# Minibinder design review: an Aspergillus GRF-like zinc ribbon protein

Target, a GRF-like zinc ribbon domain-containing protein from Aspergillus (possibly a single domain): MDIQLAIKEETDSHALSWAIKSPPACLRCGNPSTILSYTRPENPLGNGGRPYYKCPCGEFCCFGDMRGVHSTNPHCYCSDFKLSKRQIAGWNNNQRVPRAIHYVCADGGCDFYDYELDEHGQVRIFQGPILHPEAMARMGF

Starting minibinder, 63 residues: DILEEMARDPEFMAEFRRLARERKRRIEEARRARLSGEEVPEVPDDPFVSAMARTKRRLDAGI

Computed backbone of the complex, before any changes:
């Protein structure tokens, strides 16, 4: 048995095993009772139809699926070394313009936000058009 | 929303990136100290970084 393969399978199994089932406590107000909702199919950032949790206070907590979670992603700040979700930044003055690639805590349990950098230390910018959700997921978002 | 306007300003976003990277470094240092049994430095909350990260997550979701 290849021990490196076993480690990878365990990590990937955790990342892929379940949609997030417990609402995270809101980072702003601490409320444990977040509300499950779904994004509109026409979401302009390729997130149409995704489940997400929102606090009654108005804060977005996290997407409830495992889209964008890969074993190569950086870990967030959570004490249990959770993986992050890889995303494309939203508003940068024009919704049609591709945005900075970044990572956030996969279940919204901490305020981790870090940019993906290129080989020169510059923020990597997504260069393509925003496609429908399935295609965006296949590109690793 | 003032944080949303700051998210569109390259200078504020550069400052957010700098502070978020520094916060990451401190947290990683504290984590290493805990694992090695050394004195664990306190990493204080950074209200700006936290609020900006939350705002960016909402904007980046397109919701």
């Amino acid at each position: 048995m290849d021990i490196q393969l076993a480690i990878k399978e365990e990590t990937d199994s955790h990342a892929l095993s379940w949609a997030i089932k417990s609402p995270p406590a809101c980072l702003r107000c601490g409320n444990p009772s977040t509300i499950l909702s779904y994004t509109r199919p026409e979401n302009p950032l390729g997130n149409g139809g995704r489940p997400y949790y929102k606090c009654p206070c108005g804060e977005f907590c996290c997407f409830g699926d495992m889209r964008g979670v890969h074993s190569t992603n950086p870990h967030c700040y959570c004490s249990d070394f959770k993986l992050s979700k890889r995303q494309i930044a939203g508003w940068n003055n024009n919704q049609r313009v591709p945005r900075a690639i970044h990572y956030v805590c996969a279940d919204g349990g901490c305020d981790f936000y870090d940019y993906e950098l290129d080989e020169h230390g510059q923020v990597r910018i997504f260069q393509g058009p925003i496609l429908h959700p399935e295609a965006m997921a296949r590109m690793g978002f | 929303d003032i944080l949303e306007e700051m998210a569109r300003d390259p200078e504020f976003m550069a400052e957010f990136r700098r502070l978020a990277r520094e916060r990451k470094r401190r947290i990683e240092e504290a984590r290493r100290a805990r694992l090695s049994g050394e004195e664990v430095p306190e990493v204080p909350d950074d209200p700006f970084v936290s609020a900006m990260a939350r705002t960016k997550r909402r904007l980046d979701a397109g919701i």

Binder helix 2 lay along target Y77, F81 and D111–Y115. Helix 3 ran past target L27, E59 and D111 toward F60 and F63, while helix 1 met the loop around target N93. Nothing here was made or assayed; all structures and binding effects are predictions.

Below, mutated residues are the binder's, and the partners they touch are the target's.

## Helix 2 and the end of helix 3

Trial 1 made M13L+L59I. In helix 2, M13 had only grazed target Y115, as L59 in helix 3 had grazed L45, G90 and W91. The predicted effect was positive. L13 packed against target V97, a plausible hydrophobic gain, while I59 stayed peripheral. Both were carried forward.

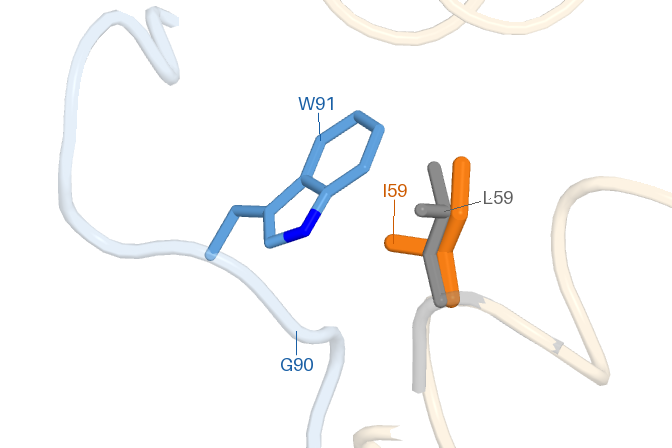
L59I near target G90 and W91, with the old side chain gray, the new one orange and target residues blue. Throughout, dashed lines are the polar contacts of just the one model drawn; the description keeps to bonds found in a majority of the models.

Trial 2, R21N+K24W, replaced two helix 2 residues salt-bridged to target D114; K24 also lay against Y77 and F112. The pair was predicted to be strongly deleterious. No reliable binding mode emerged, perhaps because D114 lost its positive partners just as a bulky indole arrived.

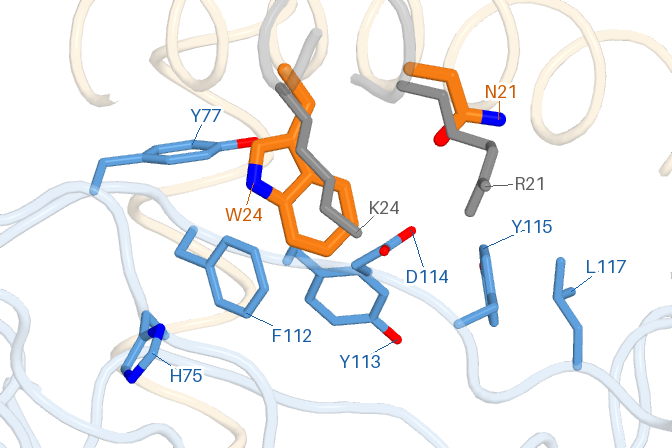
K24W+R21N overlaid on the earlier pose, near target Y77, F112 and D114.

Trial 3 combined R8K+R17E+R57H. R8 had brushed target N94 and R96, R17 rested on Y115 and V123, and R57, in helix 3, hydrogen-bonded to the backbone of F60, G108 and C110. The set was expected to reduce affinity. E17 paired with target R96, but L13 left V97. H57 packed on F60 and V104 without the backbone bonds, possibly for lack of reach.

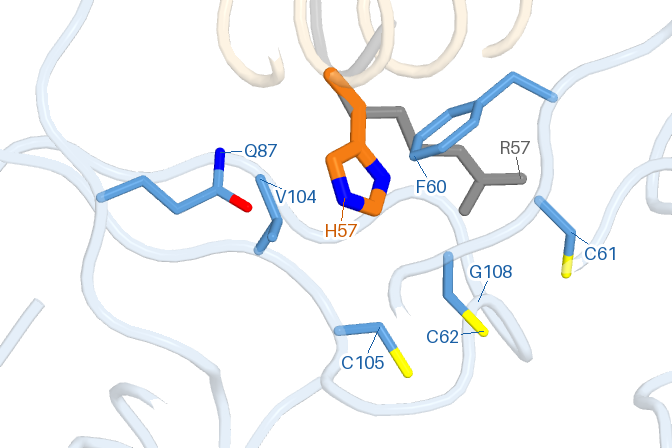
R57H among target F60, V104 and G108.

Trial 4, L13Y+S50Y, altered residues lying against target V97 and D111, respectively. The predicted effect was strongly negative, with no dependable pose. One or both rings may have been too large to fit.

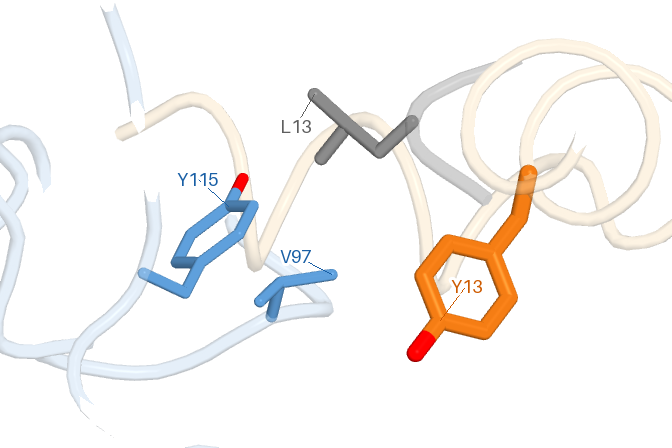
L13Y overlaid on the earlier pose, near target V97 and Y115.

Trial 5 introduced E15L+I27Y+R57K. In helix 2, E15 had no lasting partner and I27 touched target Y77; R57 had its backbone bonds. This combination was expected to enhance affinity. Y27 offered Y77 an aromatic surface, while K57 bonded to the backbone of F60 and C61 and packed on F60 and V104. L15 stayed off the interface, and binder R23 gained a bond to the D111 backbone. Credit could not be divided, and all three entered the best design so far.

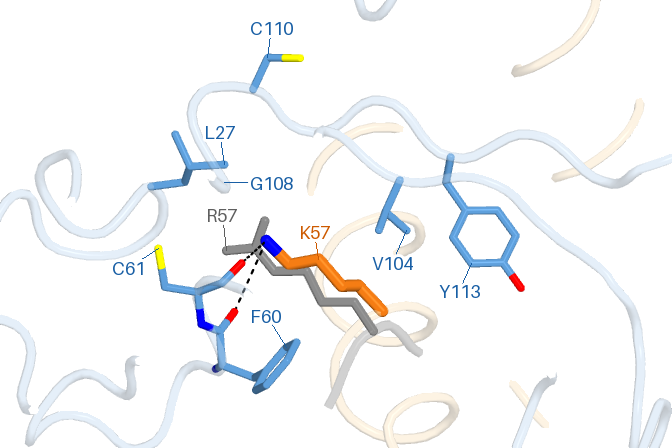
R57K beside target F60, C61 and V104.

## The target's acidic patch and its aromatic neighbors

In trial 6, Y27E+A53P+I59K changed residues that sat on target Y77, sat on D111 and skimmed N92, respectively. The prediction was strongly deleterious, and the binder found no convincing placement. Proline probably disrupted helix 3, though the new charges may have contributed.

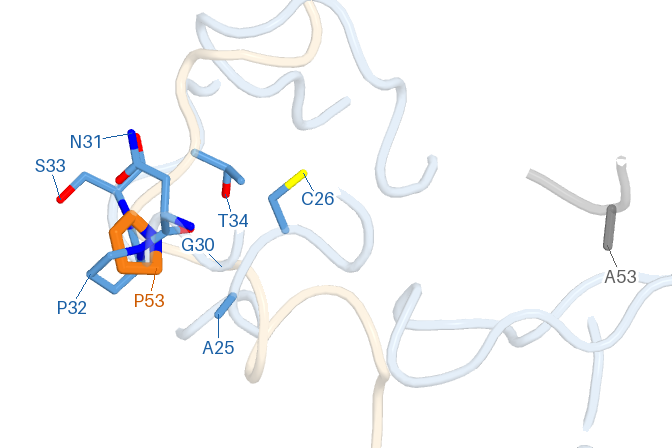
A53P overlaid on the earlier pose, with target A25, C26 and G30–T34.

Trial 7 was L13I+R54Q. L13 now touched target R96, while R54, in helix 3, packed on L27 and R28 and salt-bridged to E59. Affinity was expected to fall sharply. Q54 still reached L27 and E59, but I13 lost steady contact and the binder shifted, breaking backbone bonds from R23 and K57. Either the lost charge or isoleucine's branching could have been responsible.

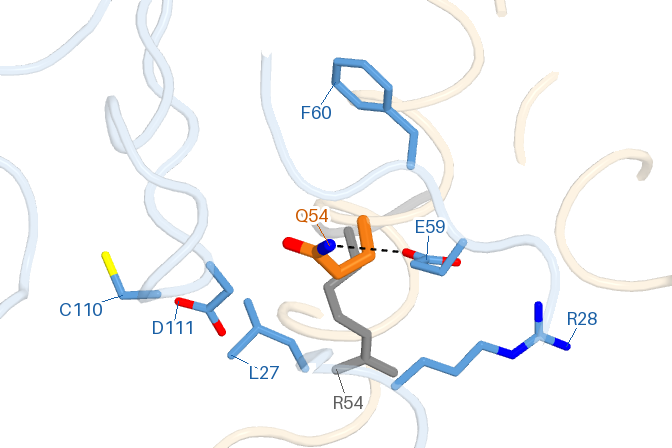
R54Q near target L27, R28 and E59.

Trial 8 applied R17I+R23H+S50R. R17 lay on target Y115; R23, in helix 2, touched Y77 and held D111 by charge and a backbone bond; S50 also hydrogen-bonded to D111. The predicted effect was strongly negative. I17 kept Y115, and H23 kept only Y77. R50 formed its own salt bridge to D111, which apparently could not compensate.

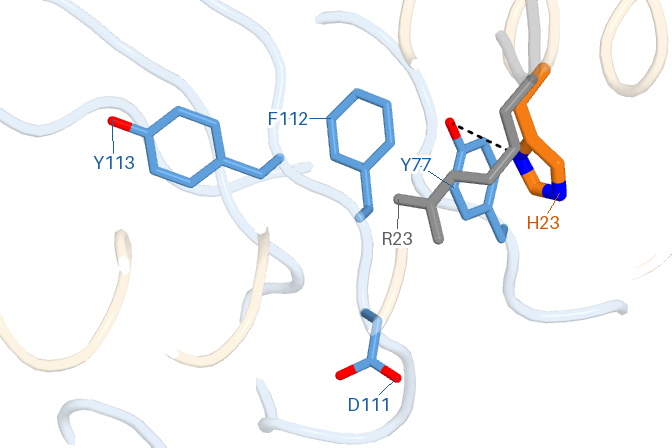
R23H near target Y77 and D111.

Trial 9 tried Y27F+R34G+K56L. Y27 rested on target Y77, R34 held the S79 backbone and F81, and K56 packed on Y113 and bonded to Y115. The trio was predicted to be deleterious. F27 and L56 preserved their packing, but G34 made no stable contact, and binder R23 and R31 lost hydrogen bonds. Glycine may have loosened the end of helix 2.

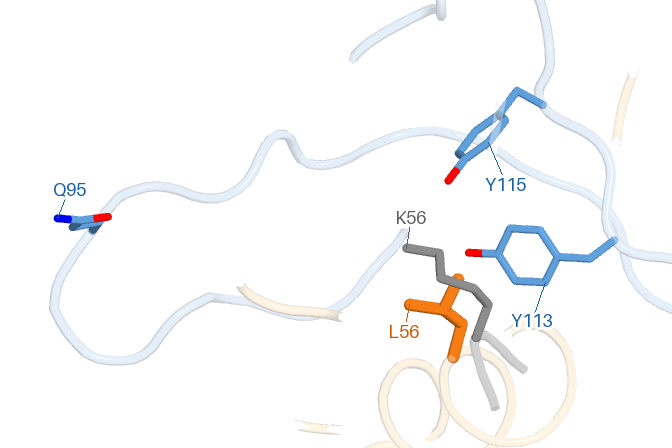
K56L near target Y113 and Y115.

Trial 10, R21E+I59L, involved one residue now lacking a steady partner and another just brushing target N92. It was predicted to be neutral and was not kept. E21 came near the like-charged D114 and L59 made no lasting contact, suggesting that both positions were marginal here.

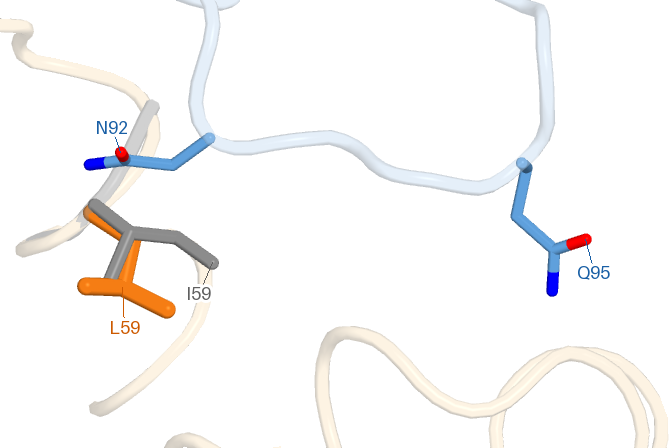
I59L near target N92 and Q95.

## Helix 3 beside target L27 and E59

Trial 11 made R8N+R54K+K56L. The backbone of R8 bonded to target R96, R54 engaged L27, R28 and E59, and K56 met Y113 and Y115. The mutations were predicted to be beneficial and were all retained. N8 packed on N94, and L56 on Y113. K54 gave up the E59 salt bridge, bonding instead to the L27 backbone and lying against D111. Less positive charge near target R28 and R96 may have helped. K56L's appearance in trial 9 left its own contribution uncertain.

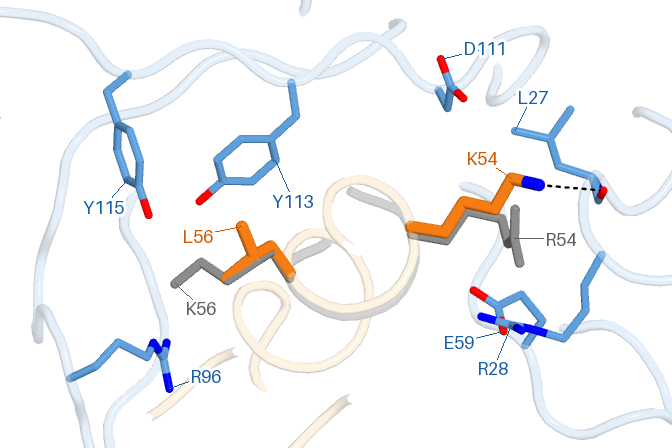
R54K+K56L near target L27, D111 and Y113.

Trial 12 combined E4D+K54R+K57R. E4, in helix 1, had no steady partner, whereas the lysines bonded to the target backbone at L27, F60 and C61. The predicted effect was negative. R54 recovered E59, but binder R58 lost it, and the bonds to L27 and C61 disappeared. Lysine's compact tip seemed the better fit at one or both sites.

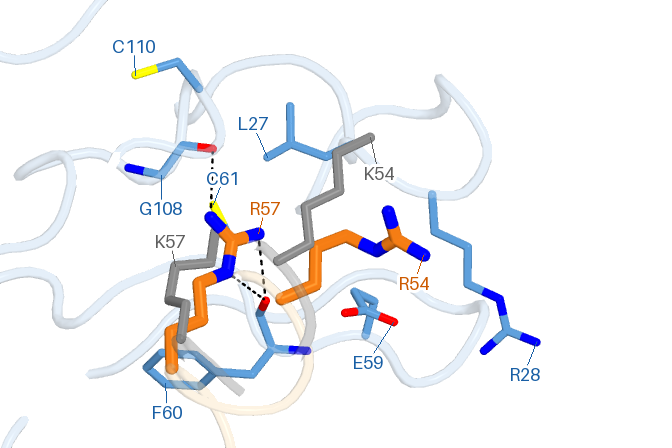
K57R+K54R near target L27, E59, F60 and C61.

## Target Y77, F60 and the surrounding surface

Trial 13 was K24R+Y27R+R34G. K24 paired with target D114, Y27 lay on Y77, and R34 engaged S79, D80 and F81. These changes were expected to reduce affinity. R24 added contacts with P74 and F112, and R27 kept Y77, but G34 lost its partners and binder R31 released H75. The resemblance to trial 9 pointed to R34G without isolating it.

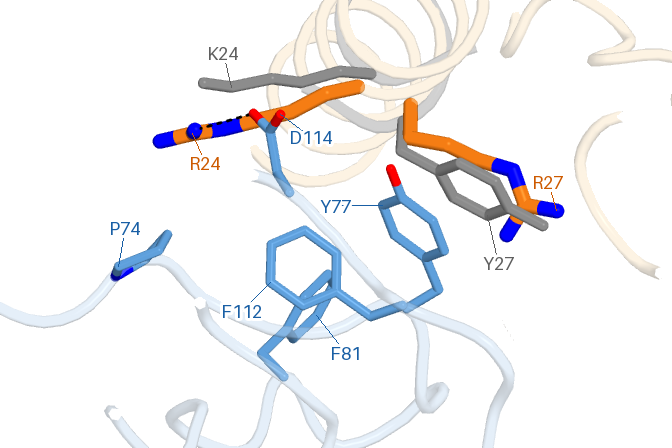
K24R+Y27R near target P74, Y77 and D114.

Trial 14 introduced R34Q+K54Y+A61F, at residues touching target S79–F81, L27 and D111, and F60, respectively. The set was predicted to be deleterious. Q34 kept S79 and F81, and F61, at the end of helix 3, added F63. However, Y54 lacked the L27 backbone bond and R23 lost its bond to D111's backbone, which may have outweighed the extra packing.

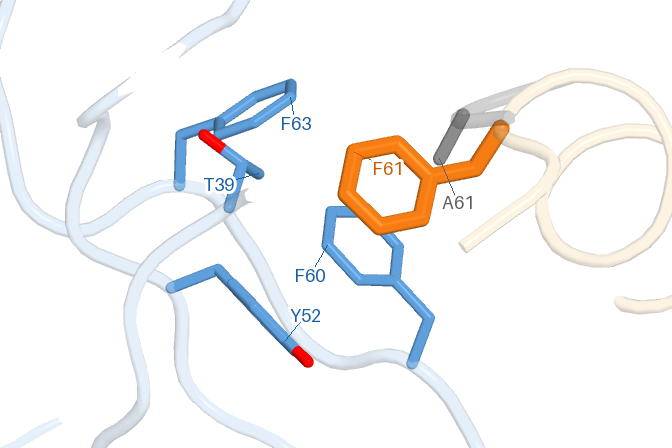
A61F near target F60 and F63.

Trial 15 applied F16Y+A30S+K57G. In helix 2, F16 packed on target Y113 and A30 grazed F81; K57 engaged F60, C61 and V104. A large reduction in affinity was expected. Y16 and G57 barely reached the target, S30 had no stable partner, and binder R17 lost its contacts. Glycine probably left a cavity and weakened helix 3.

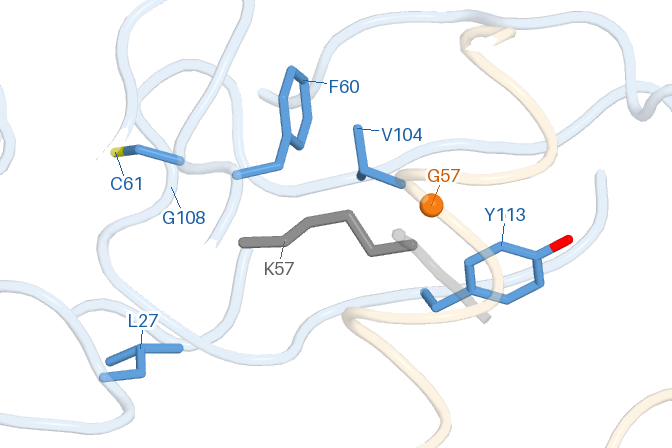
K57G near target F60, C61 and V104.

In trial 16, K24I+K57F+R58H replaced K57 and the residues salt-bridged to target D114 and E59. The predicted effect was negative. I24 packed on Y77 and F112, F57 lay against F60–C62 and V104, and H58 bonded to the F60 backbone. The added packing apparently did not repay the lost salt bridges and K57's hydrogen bonds.

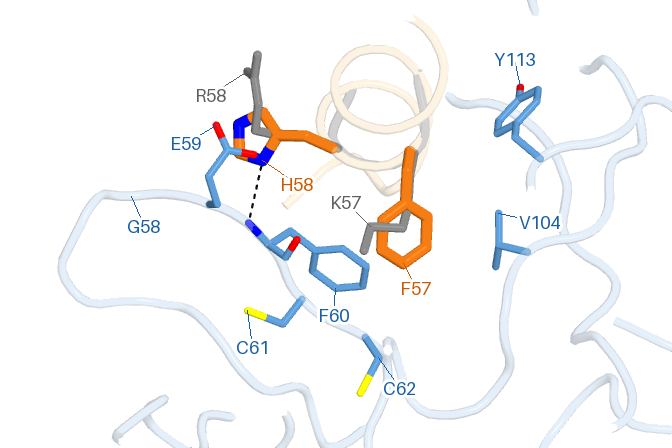
K57F+R58H near target E59, F60 and V104.

Trial 17 combined R17Q+Y27M+K57R. R17 held target Y115, V123 and the G121 backbone, Y27 covered Y77, and K57 bonded to F60 and C61. The combination was predicted to be strongly deleterious. M27 kept Y77, but Q17 retained only Y115 and R57 only the F60 bond. Both helices thus seemed less firmly anchored.

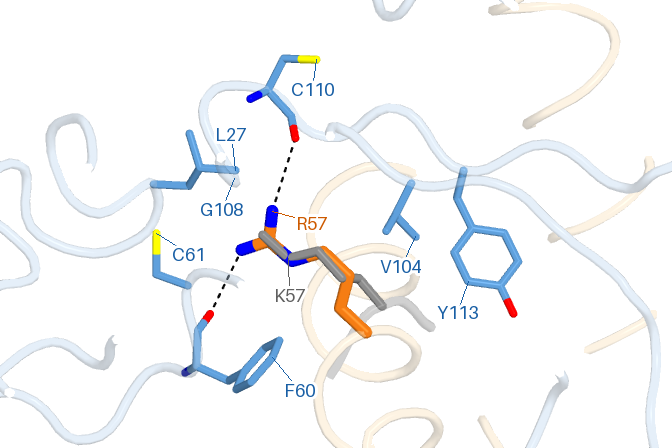
K57R near target F60, C61 and V104.

Trial 18 made F16N+K54F+D60Y. F16 touched target Y113, K54 touched L27 and D111, and D60, in helix 3, packed on A89 and H102, paired with R96 and bonded to G90 and Y113. The predicted effect was strongly negative, leaving no credible complex. Tyrosine may have crowded D60's polar site, although all three mutations removed plausible anchors.

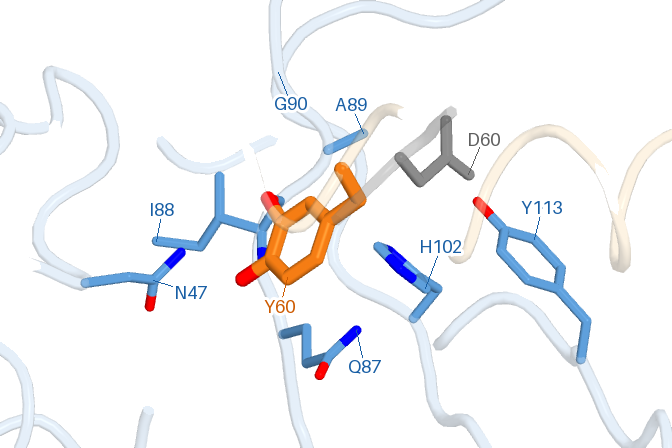
D60Y near target A89, G90, H102 and Y113.

## What the target wants

The best design came from trial 11 and carried R8N+M13L+E15L+I27Y+R54K+K56L+R57K+L59I. Its interface was confidently modelled, and it was predicted to be far better than the start.

Final sequence: DILEEMANDPEFLALFRRLARERKRRYEEARRARLSGEEVPEVPDDPFVSAMAKTLKRIDAGI

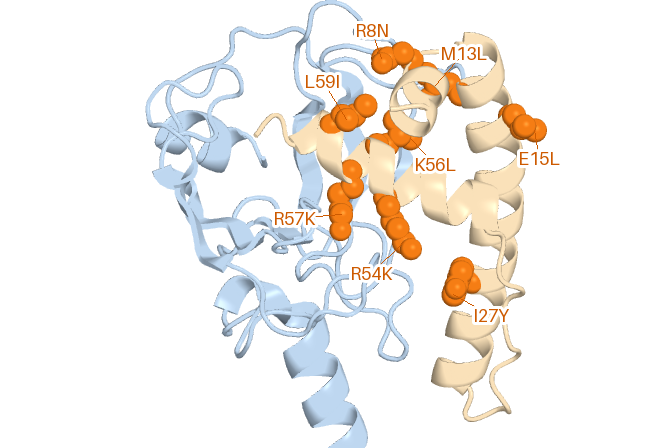
The final complex, with the target pale blue, the binder pale orange and side chains that differ from the start as orange spheres.

Because mutations came in groups, these preferences are inferences. In binder helix 2, the predictions favor leucine at 13, phenylalanine at 16 against target Y113, and tyrosine at 27 against target Y77. They also favor long basic side chains: R17 reaching the target's G121 backbone, R23 and K24 facing target D111 and D114, and R34 near target F81.

In helix 3, they favor lysine at 54 and 57 to bond with the target backbone at L27, F60 and C61, R58 beside target E59, and D60 at target R96 and Y113. Small residues at 50 and 53 suited target D111, while the binder's terminal I63, never varied, packed among target T39, Y52, F60 and F63.

The predictions argue against helical proline or glycine, large rings at binder positions 13, 24, 50, 54 and 60, and trading hydrogen bonds or salt bridges for bulk alone.